# Designing a minibinder for a molybdenum cofactor guanylyltransferase

A phenylalanine sits on a loop of our target, with side chains from a binder strand and two binder helices gathered around it. The target is molybdenum cofactor guanylyltransferase from the Brucella/Ochrobactrum group, and the minibinder has 74 residues.

Target sequence: MPNIKRIAGVIIAGGKSSRMQADGIAGDKFLQLLGAQTVLEQVAARISPQVDHLFINTNTDHHNLPDLSVSVIADTHCNHGGPLVGLKTAFEYARDFPFVLSVTADCPFIPQDLMSRLYERQQKTNAPIVIASSNGQLHPIFGLWKTDLLQPLNTWLEHTDKASVLAFARSIGFEVVDFPFQPLPKTTGIYDPFFNINKAEDLINARKLHEALQ

Starting design: MFIDLSDPRDARRQLRRRTEAYRARREGGGPVPGLIINTDPESARRILELSRRRDMDALIEYLAERIAEELRRQ

Predicted starting complex, target first:
């Protein structure tokens, strides 16, 4: 069974401006509580069983993070910012892995079969990039990437005005895997597994969803 | 974004916000809020089926019809 260096997982945790504005909250939105744990801890719990090695990409001070027993890697200097630079950092850090699975820190309900479904498509197509979608909406930061894309990514960043994950993925070509909406187990509700937390209203709704899933 | 068919007036407001965000994203705009939907079992099955078609317009249309029906009942 033991291809233990097959997949590295990265949680891309946004920059210094991830604050919850309406609630006067200090710090990043992924540090807000969702049940008994932070949003970040909930994401880590969902992705950790799906990968062989997990790390977090963030520029947040290490002392402000919960104790997750994983490596925390800050971005190297770059003329661009944002999640694509986080992905570059991930490729550099995980260069000994053939693939990186990326997720964001603001999406605590990701499918528990995210990796297996992306990997299945990758193996069938030999695609360099496989990106998740739900109901036809692409989620470019939720993807499986060949790590040898580092050099093309560096070249692309040197010549692009637009440092978006989707624009880079389009320049290479990618496959898509769609993840259906999920039923709630004990009510008649339904949710998008890529429901994300951007503002205070989202956190309130995420807490309702978290309770419904318990 | 939470759409609760037991509160169809609020559900209509939320669906309008969702539709605006979706259209902006189709034109290269920002992210579209994820959905949480509270509804009845038959509607839940239909929504799950529609979500597999990868056609957000069909899903929005179905939700609008269900909300209109609930408004007529209340």
């Amino acid at each position: 069974m033991p291809n233990i260096k097959r997949i590295a997982g990265v949680i891309i945790a946004g920059g210094k401006s991830s604050r919850m504005q309406a609630d006067g909250i200090a710090g990043d939105k992924f540090l807000q509580l969702l049940g008994a744990q932070t949003v970040l801890e909930q994401v880590a719990a969902r992705i950790s069983p799906q990968v062989d090695h997990l790390f977090i990409n963030t520029n947040t001070d290490h002392h402000n993070l919960p104790d997750l027993s994983v490596s925390v890697i800050a971005d190297t200097h770059c003329n661009h910012g944002g999640p694509l630079v986080g992905l570059k950092t991930a490729f550099e850090y995980a260069r000994d892995f053939p693939f990186v699975l990326s997720v964001t820190a603001d999406c605590p309900f990701i499918p528990q079969d995210l990796m297996s479904r992306l990997y299945e498509r990758q193996q069938k197509t030999n695609a360099p990039i496989v990106i998740a979608s739900s109901n036809g909406q692409l989620h470019p930061i939720f993807g499986l990437w060949k790590t040898d894309l580092l050099q093309p990514l560096n070249t692309w960043l040197e010549h692009t005005d637009k440092a978006s994950v989707l624009a880079f993925a389009r320049s290479i070509g990618f496959e898509v895997v769609d993840f259906p909406f999920q039923p709630l187990p004990k009510t008649t509700g339904i949710y998008d597994p890529f429901f994300n937390i951007n503002k205070a209203e989202d956190l309130i709704n995420a807490r309702k969803l978290h309770e419904a899933l318990q | 974004m939470f759409i609760d068919l037991s509160d169809p007036r609020d559900a209509r407001r939320q669906l309008r916000r969702r539709t605006e965000a979706y259209r902006a994203r189709r034109e290269g705009g920002g992210p579209v809020p994820g959905l949480i939907i509270n509804t009845d079992p038959e509607s839940a099955r239909r929504i799950l089926e529609l979500s597999r078609r990868r056609d957000m317009d069909a899903l929005i249309e179905y939700l609008a019809e269900r909300i209109a029906e609930e408004l007529r009942r209340q």

That phenylalanine is F181. Nearby, the binder's second strand makes backbone hydrogen bonds with target I190 and D192. All structures and binding effects here are a prediction model's presumably sensible guesses, not measurements.

A script picks the swaps, and each candidate is built on, and compared with, the best design so far.

## P41E, A44K and R54G

Binder P41 and A44, in helix 2, touch target T188 and I190 respectively, while loop residue R54 meets target G136 and D178. What do P41E, A44K and R54G do together?

The predicted effect is strongly negative, with no reliable pose. Lysine may crowd I190, but no swap is isolated.

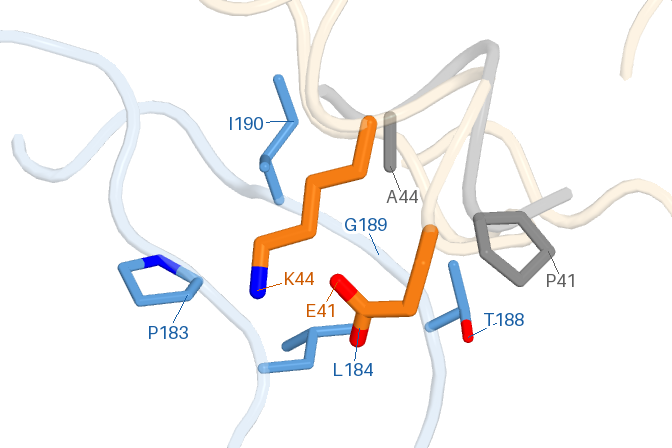
A44K and P41E near target T188 and I190, with old side chains gray, new ones orange and target residues blue. Here and below, any dashes link polar atoms that lie close in one sampled model; the discussion ignores those that don't recur across predictions.

## G34P

Just before strand 2, binder G34 grazes target D192, F195 and N196. Does proline suit this loop?

It underperforms badly in silico, leaving the pose uncertain. The loop may need glycine's backbone freedom.

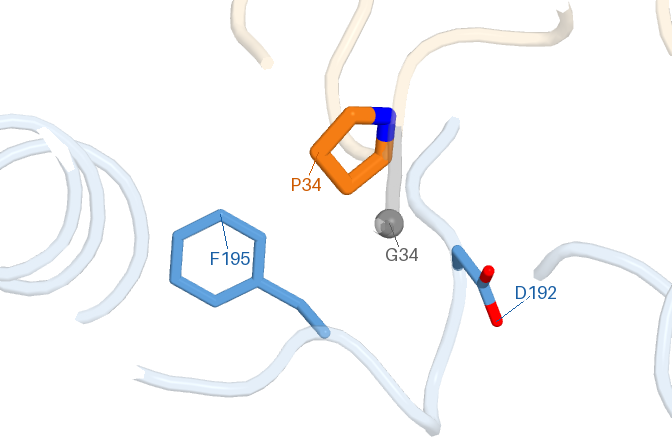
G34P beside target D192 and F195.

## N38L, P41E and R54G

On strand 2, binder N38 brushes target T188 and G189. What if N38L joins P41E and R54G, at the positions touching T188, G136 and D178?

This candidate outperforms the start in silico and becomes the best design so far. L38 also lightly reaches target L184 and T187, while E41 and G54 make little contact. Binder F2, I36 and I37 gain packing against K208, Y191 and I190 respectively, though A44 loosens from I190. The strand may sit better, but the credit cannot be divided.

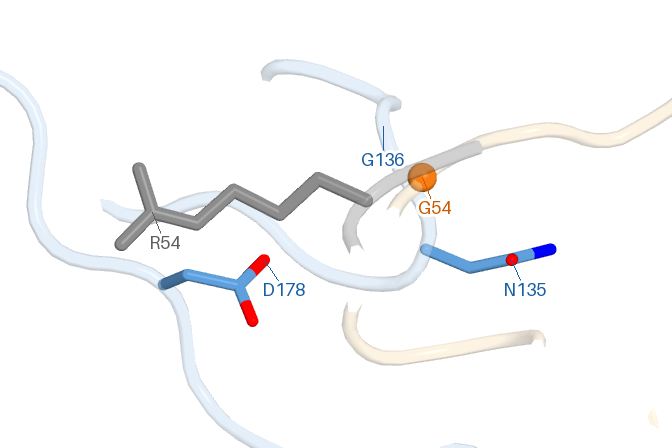
R54G near target N135, G136 and D178.

## T39N, A44V and M56S

Binder T39, in a loop, shares a backbone hydrogen bond with target T188. A44 skims target I190, and M56 in helix 3 rests against N135 and Q137. How do T39N, A44V and M56S fare?

They are predicted to be highly damaging. Without a dependable pose, the cause stays open.

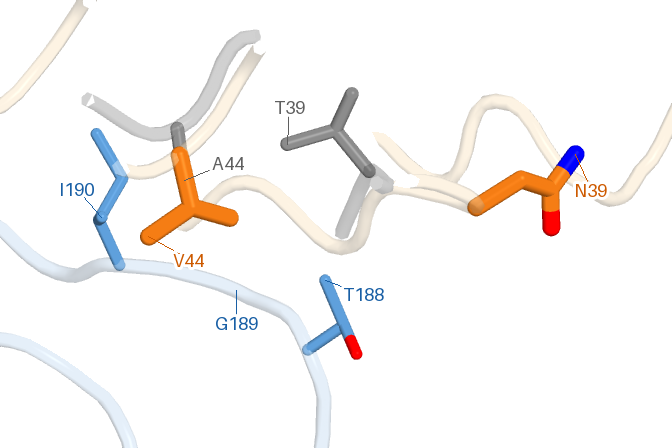
A44V and T39N near target T188, G189 and I190.

## T39V

Binder T39 bonds to target T188 through its backbone. Can the similarly shaped valine stand in?

The predicted effect is negative. The bond survives and helix 2 gains contacts, but binder I36 loses target Y191 and S51 loses N135. Threonine's hydroxyl may help position the loop.

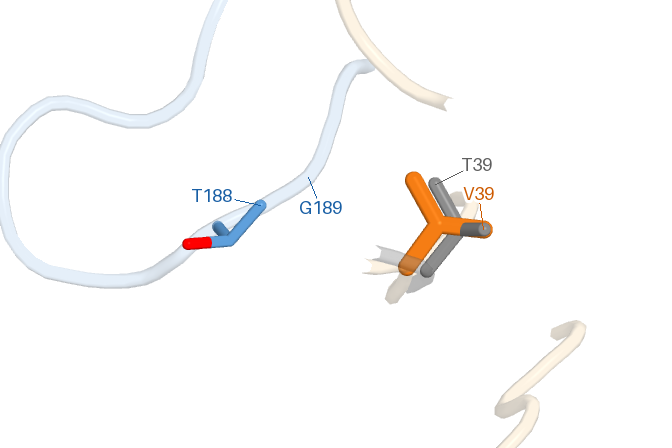
T39V beside target T188 and G189.

## I36E

From strand 2, binder I36 nestles among target Y191, F195, N205 and L209. What does glutamate do here?

It underperforms severely in silico, and no clear pose emerges. Burying a charge in this largely hydrophobic patch is probably costly.

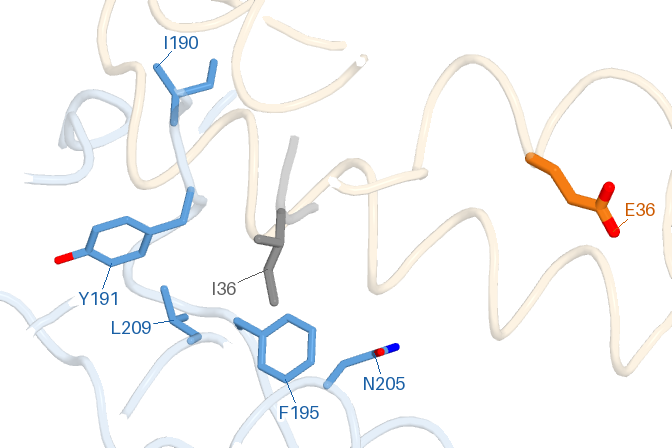
I36E laid onto the earlier pose, near target Y191, F195, N205 and L209.

## F2I, A44K and E61D

Binder F2, on strand 1, lies against target N205 and K208. A44 grazes I190, and E61 in helix 3 has no steady partner. What follows from F2I, A44K and E61D?

A large negative effect is predicted, with the binder's placement unresolved. Losing the ring or crowding I190 could each contribute.

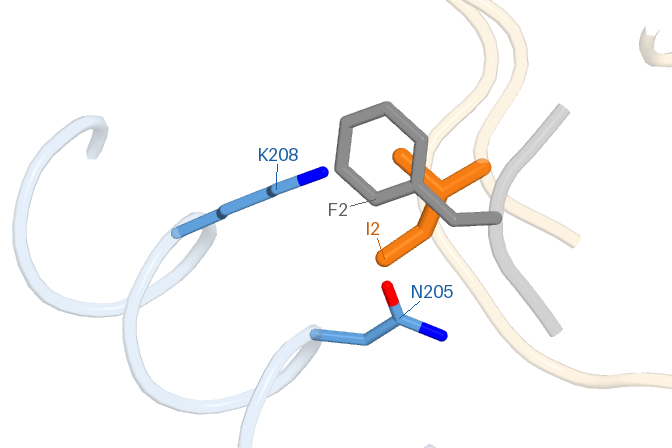
F2I beside target N205 and K208.

## D40Q

Binder loop residue D40 only brushes target T188. Does a neutral glutamine change anything?

It underperforms in silico. The light contact remains, so the interface offers no explanation.

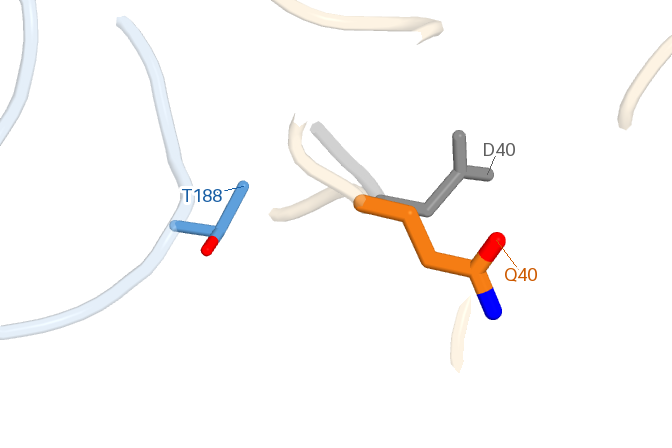
D40Q beside target T188.

## L35I, L38A and S51A

Binder L35 (strand 2) and S51 (helix 2) both touch target F181. L35 also bonds to D192's backbone, S51 meets N135, and L38 skims the T188 loop. What about L35I, L38A and S51A?

The trio is predicted to be very damaging and yields no trustworthy pose. Trimming and reshaping these side chains may loosen the fit.

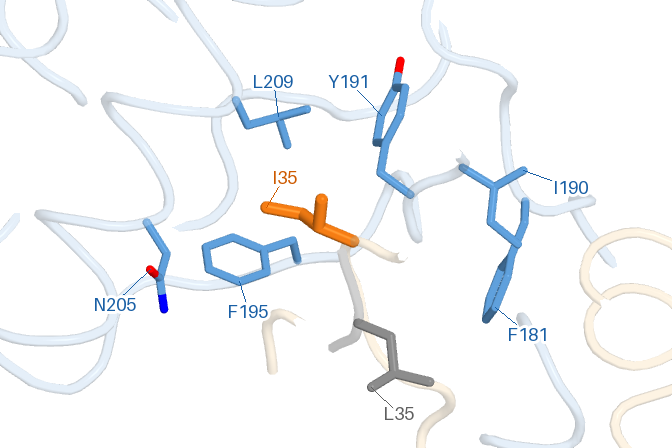
L35I laid onto the earlier pose, near target F181, I190 and F195.

## L48F

In helix 2, binder L48 leans on target F181. Is there room for phenylalanine?

The swap is predicted to be advantageous and is carried forward. F48 now lies against target P180 and I190, and binder R52 gains a salt bridge with D178. The larger ring probably covers this nonpolar surface better.

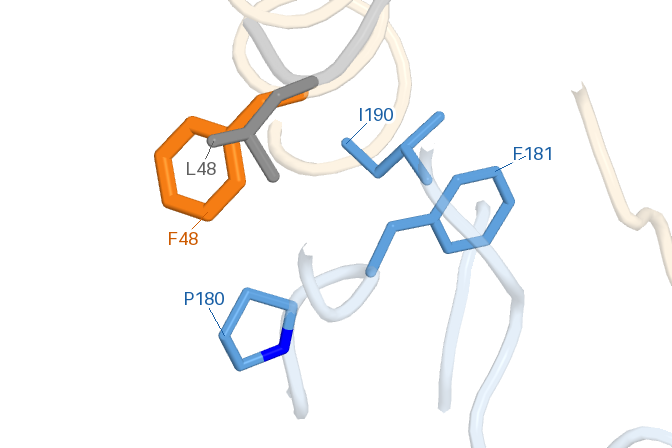
L48F among target P180, F181 and I190.

## G34P with F48 present

Binder G34 still sits lightly against target D192 and F195. How does proline fare now?

The predicted effect is strongly negative. P34 presses against F195, but binder R52 loses D178 and P180. A stiffer loop may disturb the fit elsewhere.

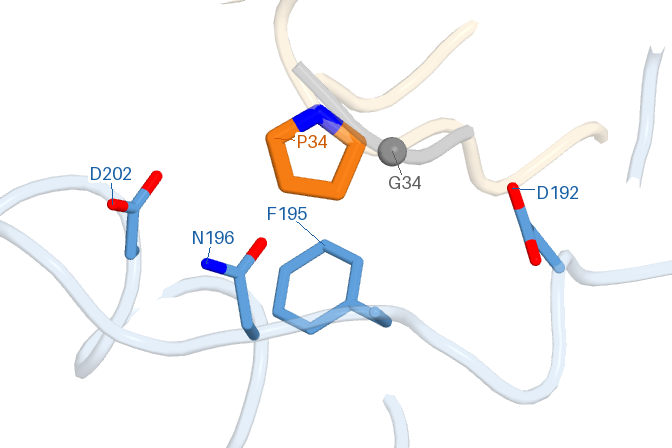
G34P near target D192, F195, N196 and D202.

## T39V with F48 present

Binder T39 retains its backbone bond to target T188. Does valine behave differently in this setting?

This time it underperforms by a wide margin in silico, with no convincing pose. That again suggests a role for the hydroxyl.

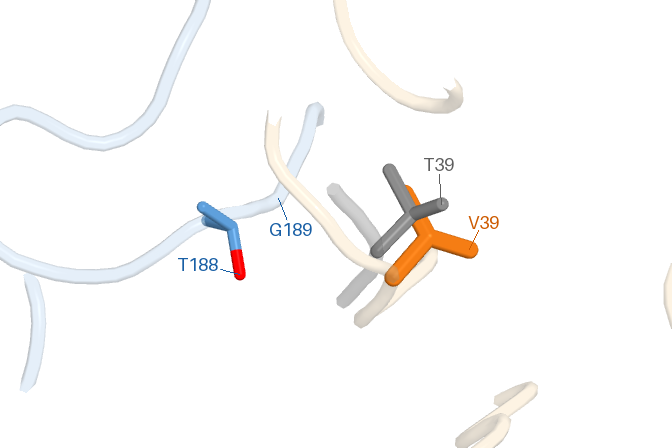
T39V next to target T188 and G189.

## L38E

Binder L38 makes only glancing contact with target L184, T187, T188 and G189. Could it be glutamate?

The swap is predicted to be severely damaging. E38 loses L184 and T187, and binder R52's salt bridge disappears, although L59 gains target F181. Even a light nonpolar contact may matter.

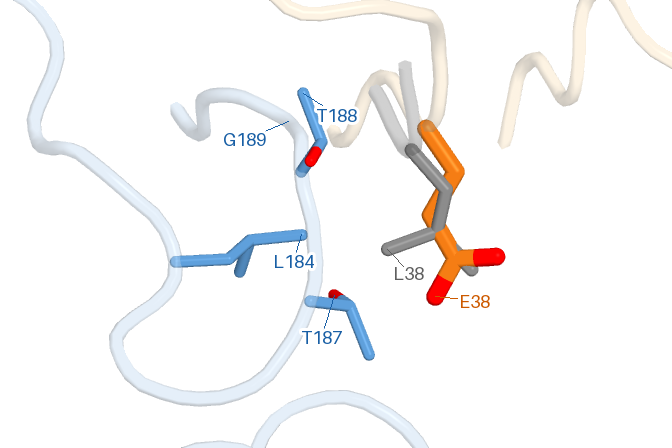
L38E near target L184, T187, T188 and G189.

## R18L

From helix 1, binder R18 just reaches target N135 and Q137. What happens with leucine?

It outperforms the best design so far by a wide margin in silico and is kept. L18 has no steady target contact, and packing fades between binder L35 and target F181, and between M56 and N135. The contacts don't explain the gain; perhaps leucine steadies the binder's own fold.

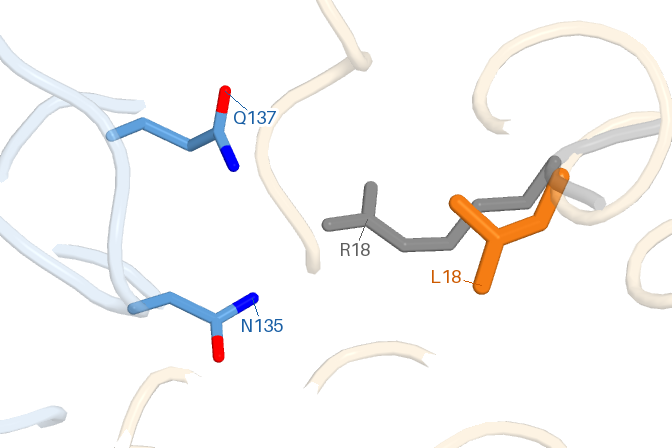
R18L near target N135 and Q137.

## R17N, V32A and L35S

Binder R17, in helix 1, forms a salt bridge with target E201 near the like-charged K199. Loop residue V32 touches target Q137, and L35 bonds to D192. How do R17N, V32A and L35S compare?

Their predicted effect is sharply negative. S35 keeps the backbone bond and A32's backbone bonds to Q137, but the salt bridges to E201 and D178 vanish, a plausible cause.

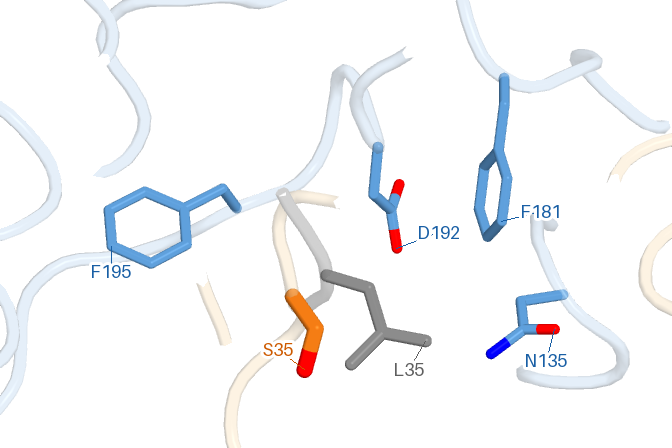
L35S near target N135, F181, D192 and F195.

## I36L, T39H and M56S

Binder I36 occupies the target's F195 patch, T39 bonds to T188, and M56 brushes N135 and Q137. What do I36L, T39H and M56S bring?

The candidate underperforms heavily in silico. The pose shifts, L36 leaves the patch and H39 loses T188. New hydrogen bonds, including binder S56 to target N135, apparently cannot compensate.

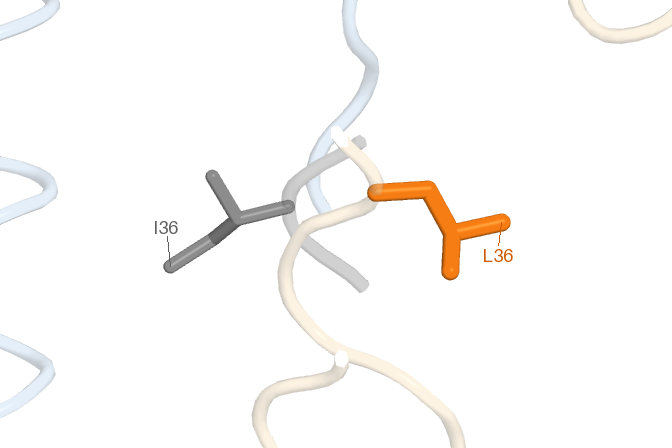
I36L, with the old binder laid onto the new pose and no target residue near enough to draw.

## F2M, G34M and L35Y

Binder F2 contacts target N205 and K208, G34 skims D192 and F195, and L35 pairs with D192's backbone. Do F2M, G34M and L35Y fit?

They are predicted to be very damaging, and the pose is uncertain. Extra bulk at the strand's entrance may obstruct pairing.

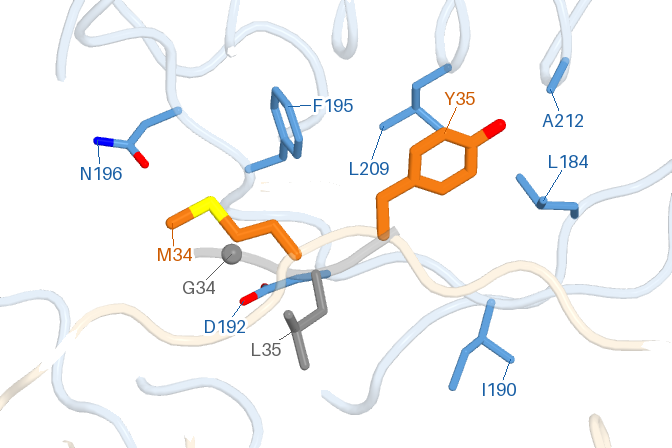
L35Y and G34M near target I190, D192, F195 and N196.

## T39H, G54S and M56S

Binder T39 holds target T188's backbone, while G54 and M56 graze the loop from N135 to Q137. Where do T39H, G54S and M56S lead?

The predicted effect is strongly negative, with no settled pose. Losing T39 is a suspect, given T39V, though the other swaps may contribute.

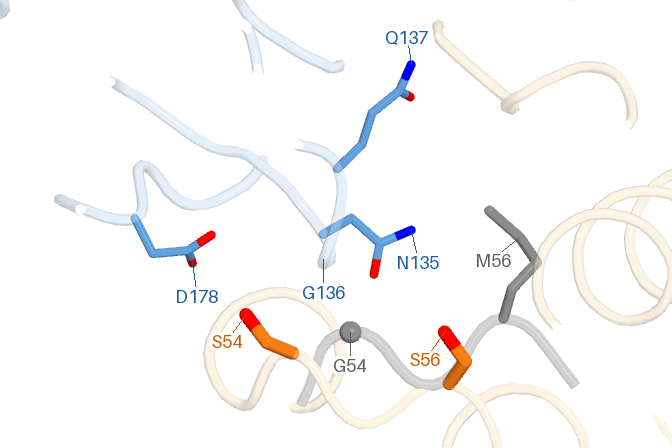
G54S and M56S near target N135, G136, Q137 and D178.

## What this target wants

The best design overall carries R18L, N38L, P41E, L48F and R54G. It far outperforms the start in silico, and its interface is confidently predicted.

Final design: MFIDLSDPRDARRQLRRLTEAYRARREGGGPVPGLIILTDEESARRIFELSRRGDMDALIEYLAERIAEELRRQ

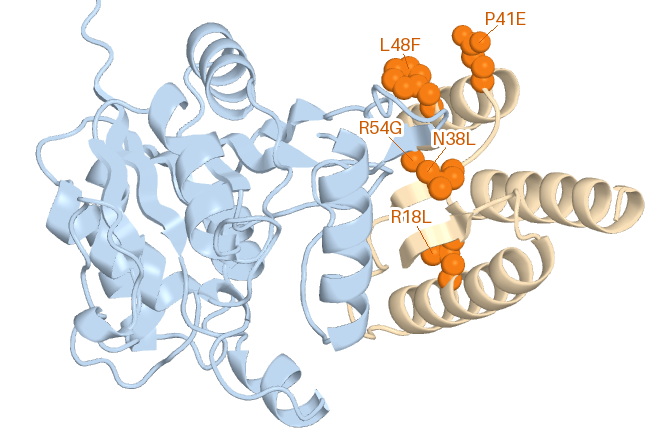
The final complex, with the target pale blue, the binder pale orange and changed side chains as orange spheres.

The predictions favor a binder whose residues 35, 37 and 39 pair with the backbone of target D192, I190 and T188. Along that stretch they prefer a flexible G34, a hydrophobic I36 against target Y191, F195 and L209, a nonpolar L38 and threonine at 39.

On helix 2, they favor an aromatic F48 against target P180 and I190, with binder I47 and S51 covering F181. Leucine is preferred to arginine at binder position 18, despite lacking steady contact. The best model also sets binder F2 against target N205 and K208, and pairs R17 with E201 and R52 with D178, though none of these is tested alone.

The predictions argue against proline at binder position 34, glutamate at 36 or 38, valine at 39 and glutamine at 40. Larger residues at 44 and replacements for L35 or M56 also look risky, but that evidence comes only from combined swaps.